# Nanobody mutations at the interface with a DUF559 domain-containing protein

Target, a bacterial DUF559 domain-containing protein: MTQLYNKDSEKEKRRLLRQNITKCETLLWEKLRDRQLENCKFRRQYSVDKFVIDFYSPELRLAIEIDGESHFEKGAVEYDKARQEFIESAKITFIRFTNNDVYGNFSGVLESIAEKIRELRE

Starting nanobody, numbered sequentially along the chain: QVQLVETGGGLVQAGGSLRLSCATSGFSVSNYPMGWYRQAPGKERELVASITVVGNTKYADSVKGRFTISRDNAKNTISLEMNSLKPDDTAVYYCNILLGYYGGEENWGQGTQVTVSS

Computed backbone of the complex, before any changes:
């Protein structure tokens, strides 16, 4: 009984976290698409080797990710480590934001990306 | 290779202050959420402060109002200003990319000891 209630509660918590990440990804894409930010082309859900990157600029080798609070679960940490080791070996610059950053300071997220674009260009 | 080097620890009397510094290399502190952790003997390592790429900060309840995390992108460093220190703050302090992101579990530095005497 108690274990079943805890399982249902954890399942609903995970569902809500995933929905929040998806909303944040949609918000950011609406400002990155069509070269809207610093005339930089981004692709979403871009495959590199066996990994998928939320947003990627081939011009700059710049990867952008939005991470939710469930990102800190144990299994997610090991997967993320392997992924990041690959990204470093491919010389990809990687910027990671939280969903709270996107909701609470979206303009700061956009400015941080714009600054990185300008930095990587020269 | 990601490297983190913590400095600034020492022995201080209760009520005193210390400023910790974390020199990083192999990545840019401007690209990742960063954190300060501490580990007292016999206890698990705990997050005491974090700062996101856009500058949002969070603090453990035990250090709120006393500790301030900051980042210097030009020097590629993270700092922790610790004021009103208490004996319970005695621990080895570590900086890292916020756990759950890549590199955190294999790139720990040696840490810097903070000892607060009563």
């Amino acid at each position: 009984m108690t274990q079943l209630y805890n399982k249902d509660s954890e399942k609903e918590k995970r569902r809500l976290l995933r929905q929040n990440i998806t909303k944040c990804e949609t918000l950011l894409w609406e400002k990155l698409r069509d070269r809207q930010l610093e005339n930089c082309k981004f692709r979403r859900q871009y495959s590199v080797d066996k990994f998928v990157i939320d947003f990627y600029s081939p011009e700059l080798r710049l990867a952008i990710e939005i991470d939710g609070e469930s990102h800190f679960e144990k299994g997610a940490v090991e997967y993320d480590k392997a992924r990041q080791e690959f990204i470093e070996s491919a010389k990809i610059t990687f910027i990671r934001f939280t969903n709270n950053d996107v909701y609470g300071n979206f303009s700061g997220v956009l400015e941080s990306i714009a600054e990185k674009i300008r930095e990587l260009r020269e | 290779q990601v490297q983190l080097v913590e400095t600034g620890g020492g022995l201080v009397q209760a009520g005193g202050s210390l400023r910790l510094s974390c020199a990083t290399s192999g990545f840019s502190v401007s690209n990742y959420p960063m954190g300060w952790y501490r580990q007292a003997p016999g206890k698990e390592r705990e997050l005491v402060a974090s700062i996101t790429v856009v500058g949002n900060t969070k603090y453990a309840d035990s250090v709120k109002g006393r500790f301030t995390i900051s980042r210097d992108n030009a020097k590629n460093t993270i700092s922790l200003e610790m004021n009103s220190l208490k004996p319970d703050d005695t621990a080895v302090y570590y900086c890292n990319i916020l756990l759950g992101y890549y590199g955190g579990e294999e790139n720990w530095g040696q840490g810097t000891q903070v000892t607060v005497s009563s």

All structures and binding effects described here were computational predictions, not measurements.

## S28->Y and S30->N

Against the target, the S28->Y, S30->N mutant was predicted to perform on a par with the starting design, which remained the running best. In CDR1, S28 had grazed target K116 and S30 had hydrogen-bonded to it. Y28 made no lasting contact and N30 only brushed the lysine, while binder Y102 gained packing against target E85. The S30 hydrogen bond therefore appeared dispensable.

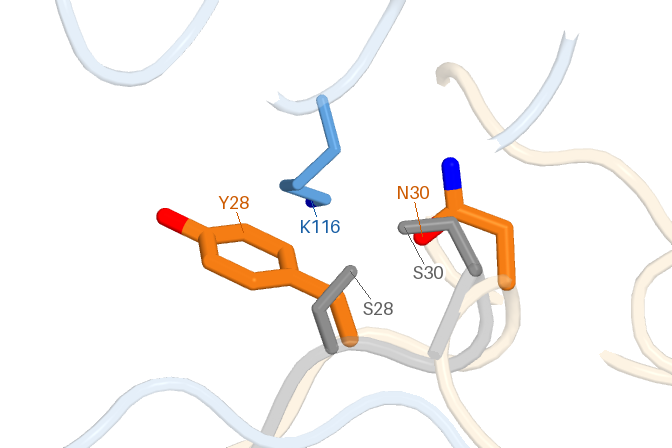
S28->Y and S30->N are shown with target K116, with old side chains gray, new ones orange and target residues blue. Only one of the repeated predictions is pictured each time, with dashes for its possible hydrogen bonds; the description keeps to bonds found in a majority of the models.

## V54->W and Y101->E

Predicted binding of the V54->W, Y101->E mutant was far weaker than that of the running best, and no reliable pose emerged. V54 in CDR2 had nestled against target F97, D101, N105, G108 and V109, a site that may have been too tight for tryptophan. Y101 in CDR3 had rested on target D67 and R96, where glutamate could have been repelled by the aspartate.

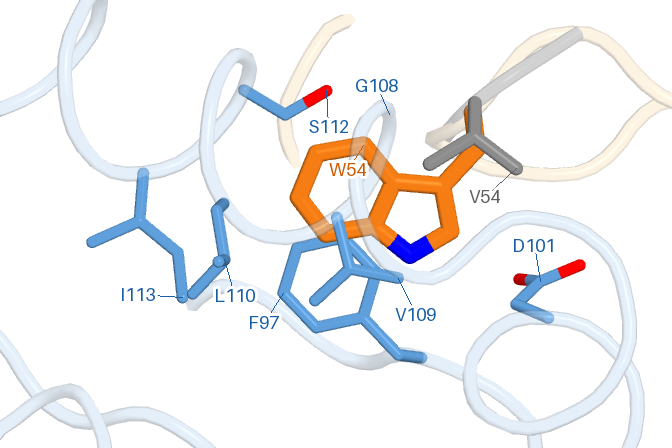
V54->W is laid onto the earlier design's pose, with target F97, D101, G108 and V109.

## K58->A, G100->L and Y102->A

With K58->A, G100->L and Y102->A, the binder was predicted to hold the target less firmly, and its placement became uncertain. K58 in CDR2 had only skimmed target N100. In CDR3, the G100 backbone had hydrogen-bonded to target H71, and Y102 had lain against target Q84 and E88, hydrogen-bonding to the latter. Restricting the flexible glycine backbone or removing the ring could each have contributed.

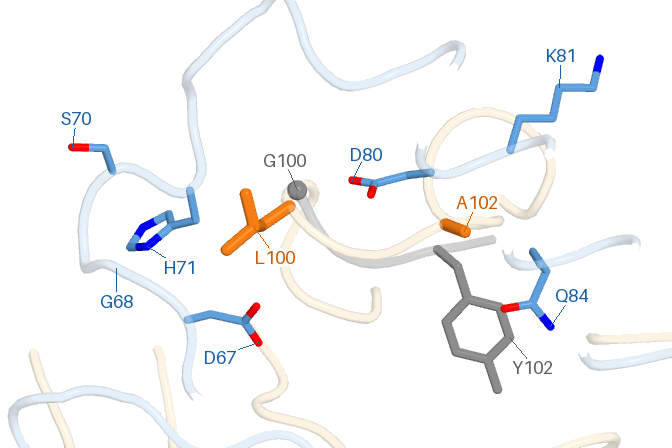
G100->L and Y102->A are shown with target residues including H71, K81 and Q84.

## T52->K and V53->N

In the T52->K, V53->N mutant, predicted recognition of the target was much poorer, with no dependable binding position. In CDR2, T52 had packed against and hydrogen-bonded to target D101, while V53 had covered I95 and F97 on a target strand. Lysine complemented the aspartate in charge but may have been too long, and polar asparagine probably suited the hydrophobic patch poorly.

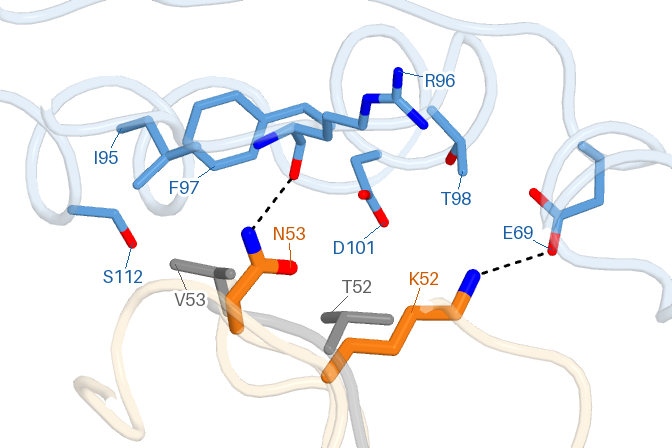
T52->K and V53->N are shown with target residues including I95, F97 and D101.

## S30->Y and V54->H

The S30->Y, V54->H form performed far worse than the running best in the prediction and could not be placed with confidence. The mutations removed the serine that bonded to target K116 and put a polar ring where valine had met target F97, G108 and V109. Because the serine had already been replaced without evident cost, histidine was the likelier cause, although tyrosine was not tested alone.

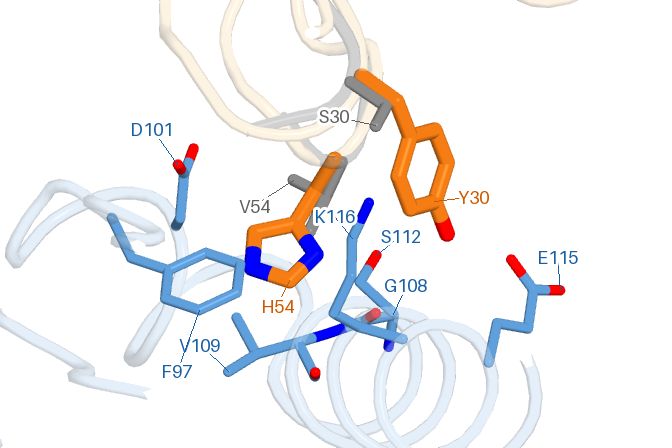
S30->Y and V54->H are laid onto the earlier design's pose, with target residues including F97, V109 and K116.

## T52->P and G100->I

For the T52->P, G100->I mutant, computed binding was much weaker, and the model settled on no convincing pose. Proline lacked the hydroxyl that T52 could offer target D101. Branched isoleucine may also have hindered the CDR3 conformation that brought the G100 backbone to target H71.

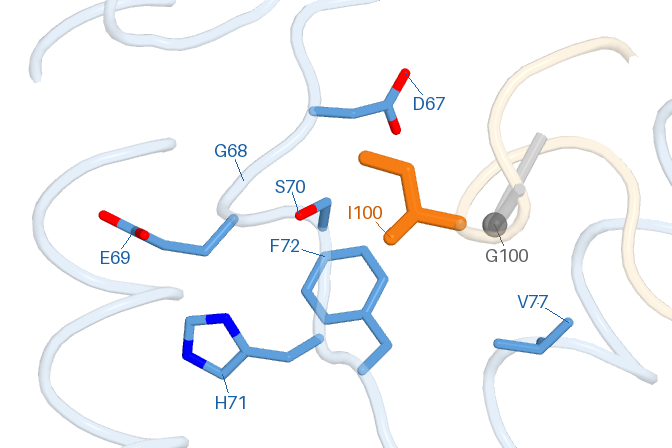
G100->I is shown with target residues including D67, S70, H71 and F72.

## Y101->S and G103->T

With Y101->S and G103->T, the binder was predicted to hold the target more firmly, and this mutant became the running best. Both mutations lay in CDR3. S101 gave up the tyrosine's packing against target D67 and R96 and only grazed target F72, while position 103 made no persistent contact before or after. Binder Y102 moved from target Q84 to V77. The loop may have settled more favorably, but the contacts did not clearly explain the gain.

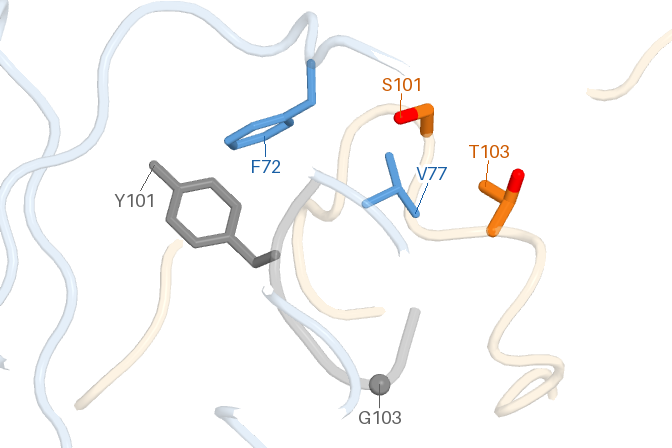
Y101->S and G103->T are shown with target F72 and V77, with the old binder laid onto the new pose.

## P33->G and S101->R

Modelled recognition was far poorer in the P33->G, S101->R mutant, whose pose was unresolved. P33 in CDR1 had packed against target R96, and glycine removed both that ring and its restraint on the backbone. Arginine placed a long, charged side chain where serine had just reached target F72. The two effects could not be separated.

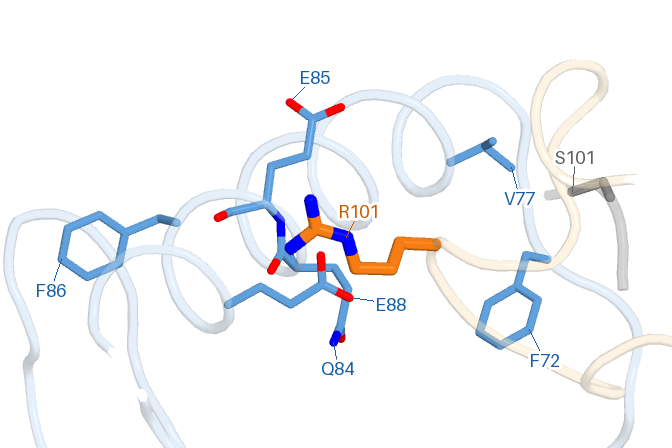
S101->R is laid onto the earlier design's pose, with target residues including F72, V77, Q84 and E88.

## V54->Y and E105->Y

Against the target, the V54->Y, E105->Y form was predicted to perform far worse than the running best, and it yielded no trustworthy pose. Binder E105 in CDR3 had made no sustained contact, whereas V54 had fitted closely against target F97, G108 and V109. Together with the tryptophan and histidine mutants, this suggested that position 54 had little room for an aromatic ring.

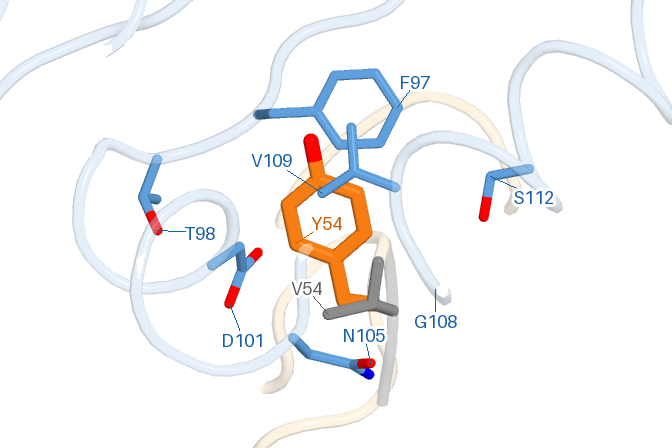
V54->Y is laid onto the earlier design's pose, with target residues including F97, D101, G108 and V109.

## P33->R and V53->T

Binding of the P33->R, V53->T mutant was computed to be much weaker, with no well-defined placement. Arginine replaced the proline lying against target R96 and may have brought like charges together. Threonine preserved the shape of V53 but introduced a hydroxyl where valine had met target F97, probably a poorer partner for that nonpolar ring.

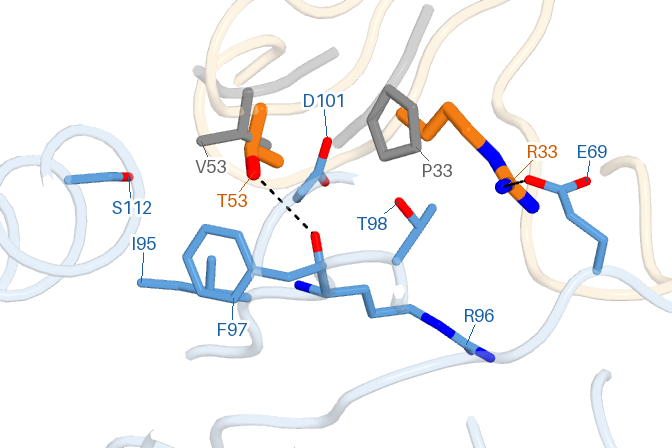
P33->R and V53->T are shown with target residues including I95, R96 and F97.

## V54->L and L99->E

With V54->L and L99->E, the modelled binder held the target less firmly, and the pose shifted. L54 retained packing against target D101, N105, G108 and V109 but lost F97, suggesting that the longer side chain seated less well. In CDR3, L99 had brushed target R96, whereas E99 made a backbone hydrogen bond to target S70 and packed against V77. Binder N56 gained a hydrogen bond to target D101, but S30 lost target K116 and Y102 lost target V77.

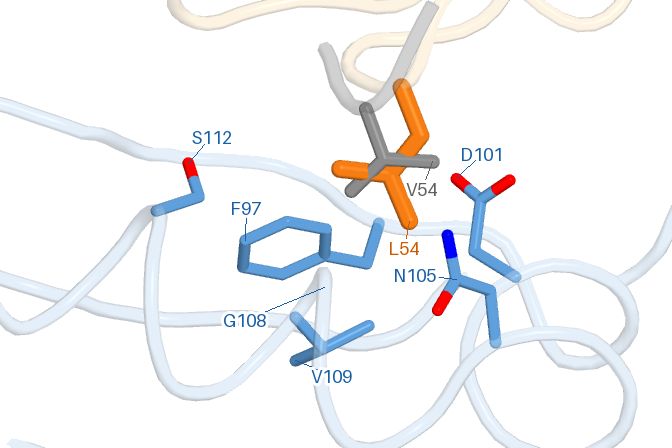
V54->L is shown with target F97, D101, N105, G108, V109 and S112.

## V54->P and Y102->N

In the V54->P, Y102->N mutant, predicted recognition was better, making it the running best. P54 kept the valine's packing against target F97, D101, G108 and V109, though not N105. Binder N56 gained hydrogen bonds to target D101 and N105, while S30 lost its bond to target K116. N102 made no lasting contact where tyrosine had lain against target F72, V77 and D80. The compact proline may have steadied CDR2 and positioned N56, although its effect was not isolated.

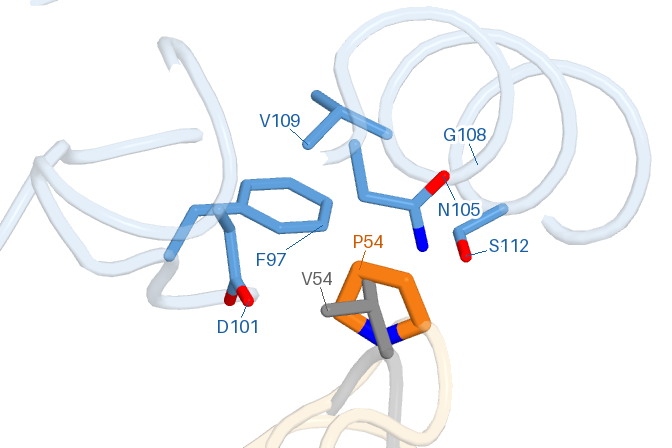
V54->P is shown with target F97, D101, N105, G108, V109 and S112.

## L98->D and N102->F

The L98->D, N102->F form was predicted to perform about as well as the running best and was not carried forward. Neither L98 nor D98, in CDR3, engaged the target steadily. F102 merely skimmed target D80 where asparagine had been free, consistent with the lack of change.

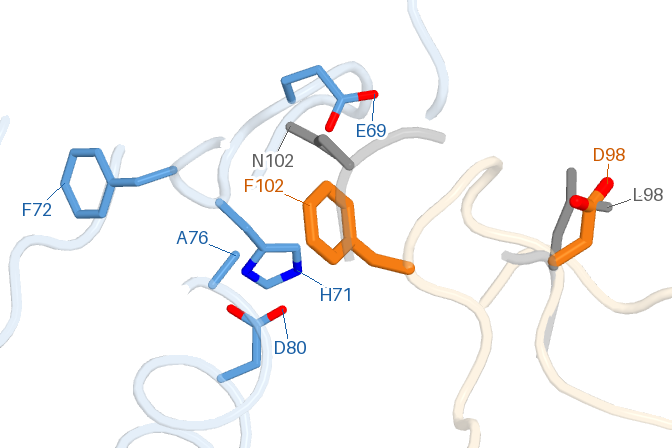
L98->D and N102->F are shown with target residues including H71, F72 and D80, with the old binder laid onto the new pose.

## P33->A and N102->L

Predicted binding of the P33->A, N102->L mutant was far weaker than that of the running best. Proline had packed against target R96 and T98, but alanine held neither. The pose shifted, and neighboring binder Y32 lost target F94. Unlike asparagine, L102 packed against target Q84, and binder E106 gained a salt bridge with target K81. These gains apparently could not offset the loosening of CDR1 from the target strand.

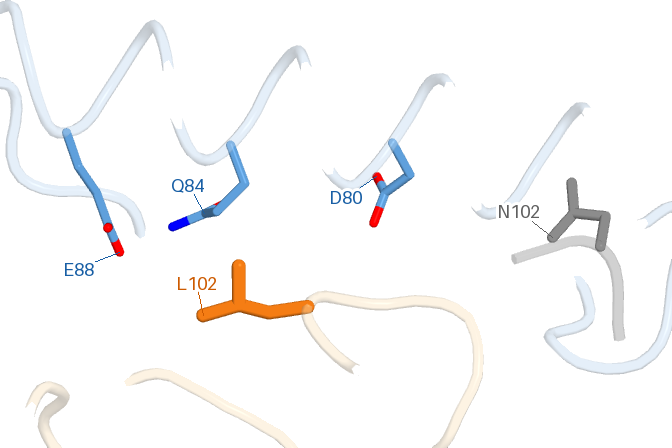
N102->L is shown with target D80, Q84 and E88, with the old binder laid onto the new pose.

## P54->A, G100->T and S101->R

With P54->A, G100->T and S101->R, the binder's predicted hold was much less firm, and no credible pose was found. Alanine offered less surface than proline to target F97, D101, G108 and V109. Binder G100 and S101 had no steady contacts in the running best, so any cost there might have come from crowding or an altered CDR3 shape.

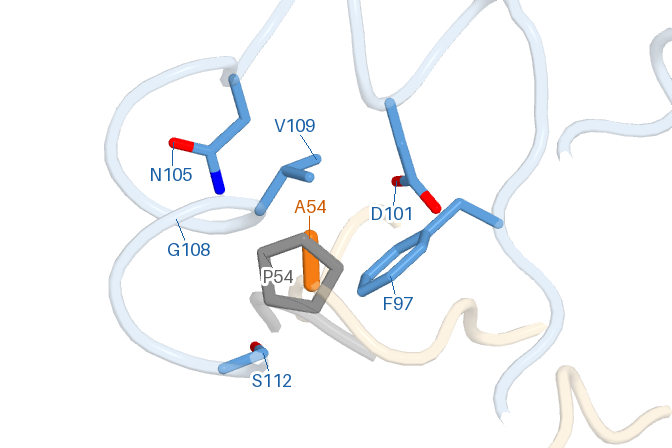
P54->A is shown with target F97, D101, N105, G108, V109 and S112.

## K58->E, L98->D and N102->Y

Computed recognition was better in the K58->E, L98->D, N102->Y mutant, which became the running best. E58, like the lysine, only grazed target N100. In a shifted pose, D98 formed a salt bridge with target R96 that leucine could not make, although it also approached the like-charged target D67. The restored Y102 packed against target Q84, and binder N56 added packing against target N105. The salt bridge plausibly helped, but D98 had not formed it alongside K58 and F102, so any benefit seemed to depend on the accompanying mutations.

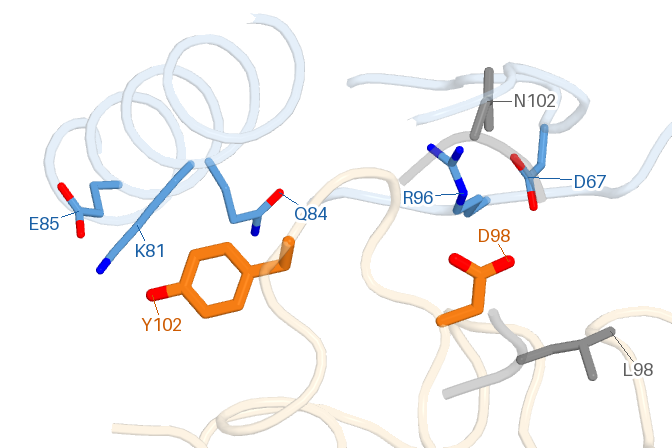
L98->D and N102->Y are shown with target residues including D67, Q84 and R96, with the old binder laid onto the new pose.

## P33->G and L99->N

Against the target, the P33->G, L99->N form was predicted to perform far worse than the running best. G33 lost the proline's packing against target R96 and T98, and N99 lost the leucine's slight contact with target Q84 and R96. Binder Y32 left target F94 to hydrogen-bond with Q84 and E88, and binder N56 lost its bond to target D101. Binder S30 regained target K116 and D98 moved clear of target D67, but neither change rescued the mutant. As with alanine, losing the proline appeared to unseat CDR1.

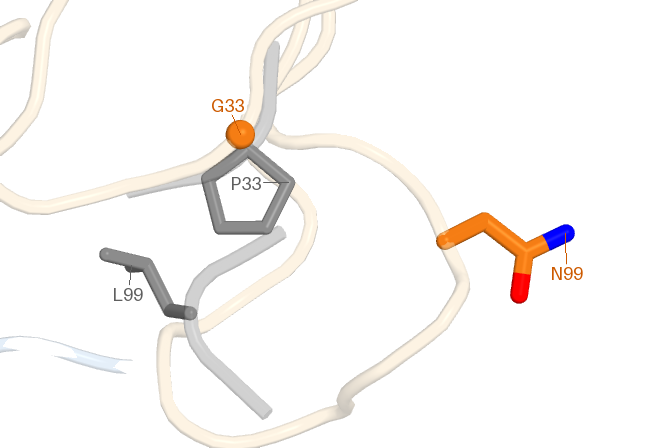
P33->G and L99->N are shown with the old binder laid onto the new pose and no target residue close enough to be drawn.

## The resulting design and the target's preferences

The best design overall carried V54->P, K58->E, L98->D, Y101->S and G103->T, with Y102 restored. It was predicted to bind far better than the starting design, with a confidently modelled interface.

Final sequence: QVQLVETGGGLVQAGGSLRLSCATSGFSVSNYPMGWYRQAPGKERELVASITVPGNTEYADSVKGRFTISRDNAKNTISLEMNSLKPDDTAVYYCNIDLGSYTGEENWGQGTQVTVSS

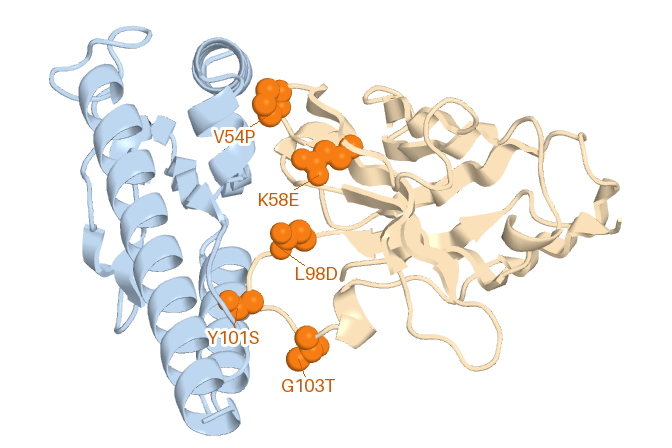
The final complex is shown with the target pale blue, the binder pale orange and side chains that differ from the start as orange spheres.

The predictions favored a binder seated along the target strand from F94 to T98. In CDR1, N31 hydrogen-bonded to the backbone of target F94 and R96 and also to K116, Y32 covered target F94 and R96, and P33 packed against target R96 and T98. Every mutant lacking P33 fared far worse, though each also carried another mutation.

In CDR2, the predictions favored compact side chains: nonpolar V53 against target I95 and F97, and proline or valine at 54 against target F97, G108 and V109. Small polar residues suited the adjoining surface, with T52 and N56 hydrogen-bonding to target D101 and N56 also to target N105.

CDR3 appeared more adaptable. The favored combination paired D98 with target R96, E106 with target K81 and Y102 with target Q84, while keeping G100 and a small residue at 101. The predictions argued against aromatic rings, leucine or alanine at binder position 54, polar residues at 53, replacement of P33, T52 or G100, and arginine at 101, with the caveat that none of these mutations was tested alone.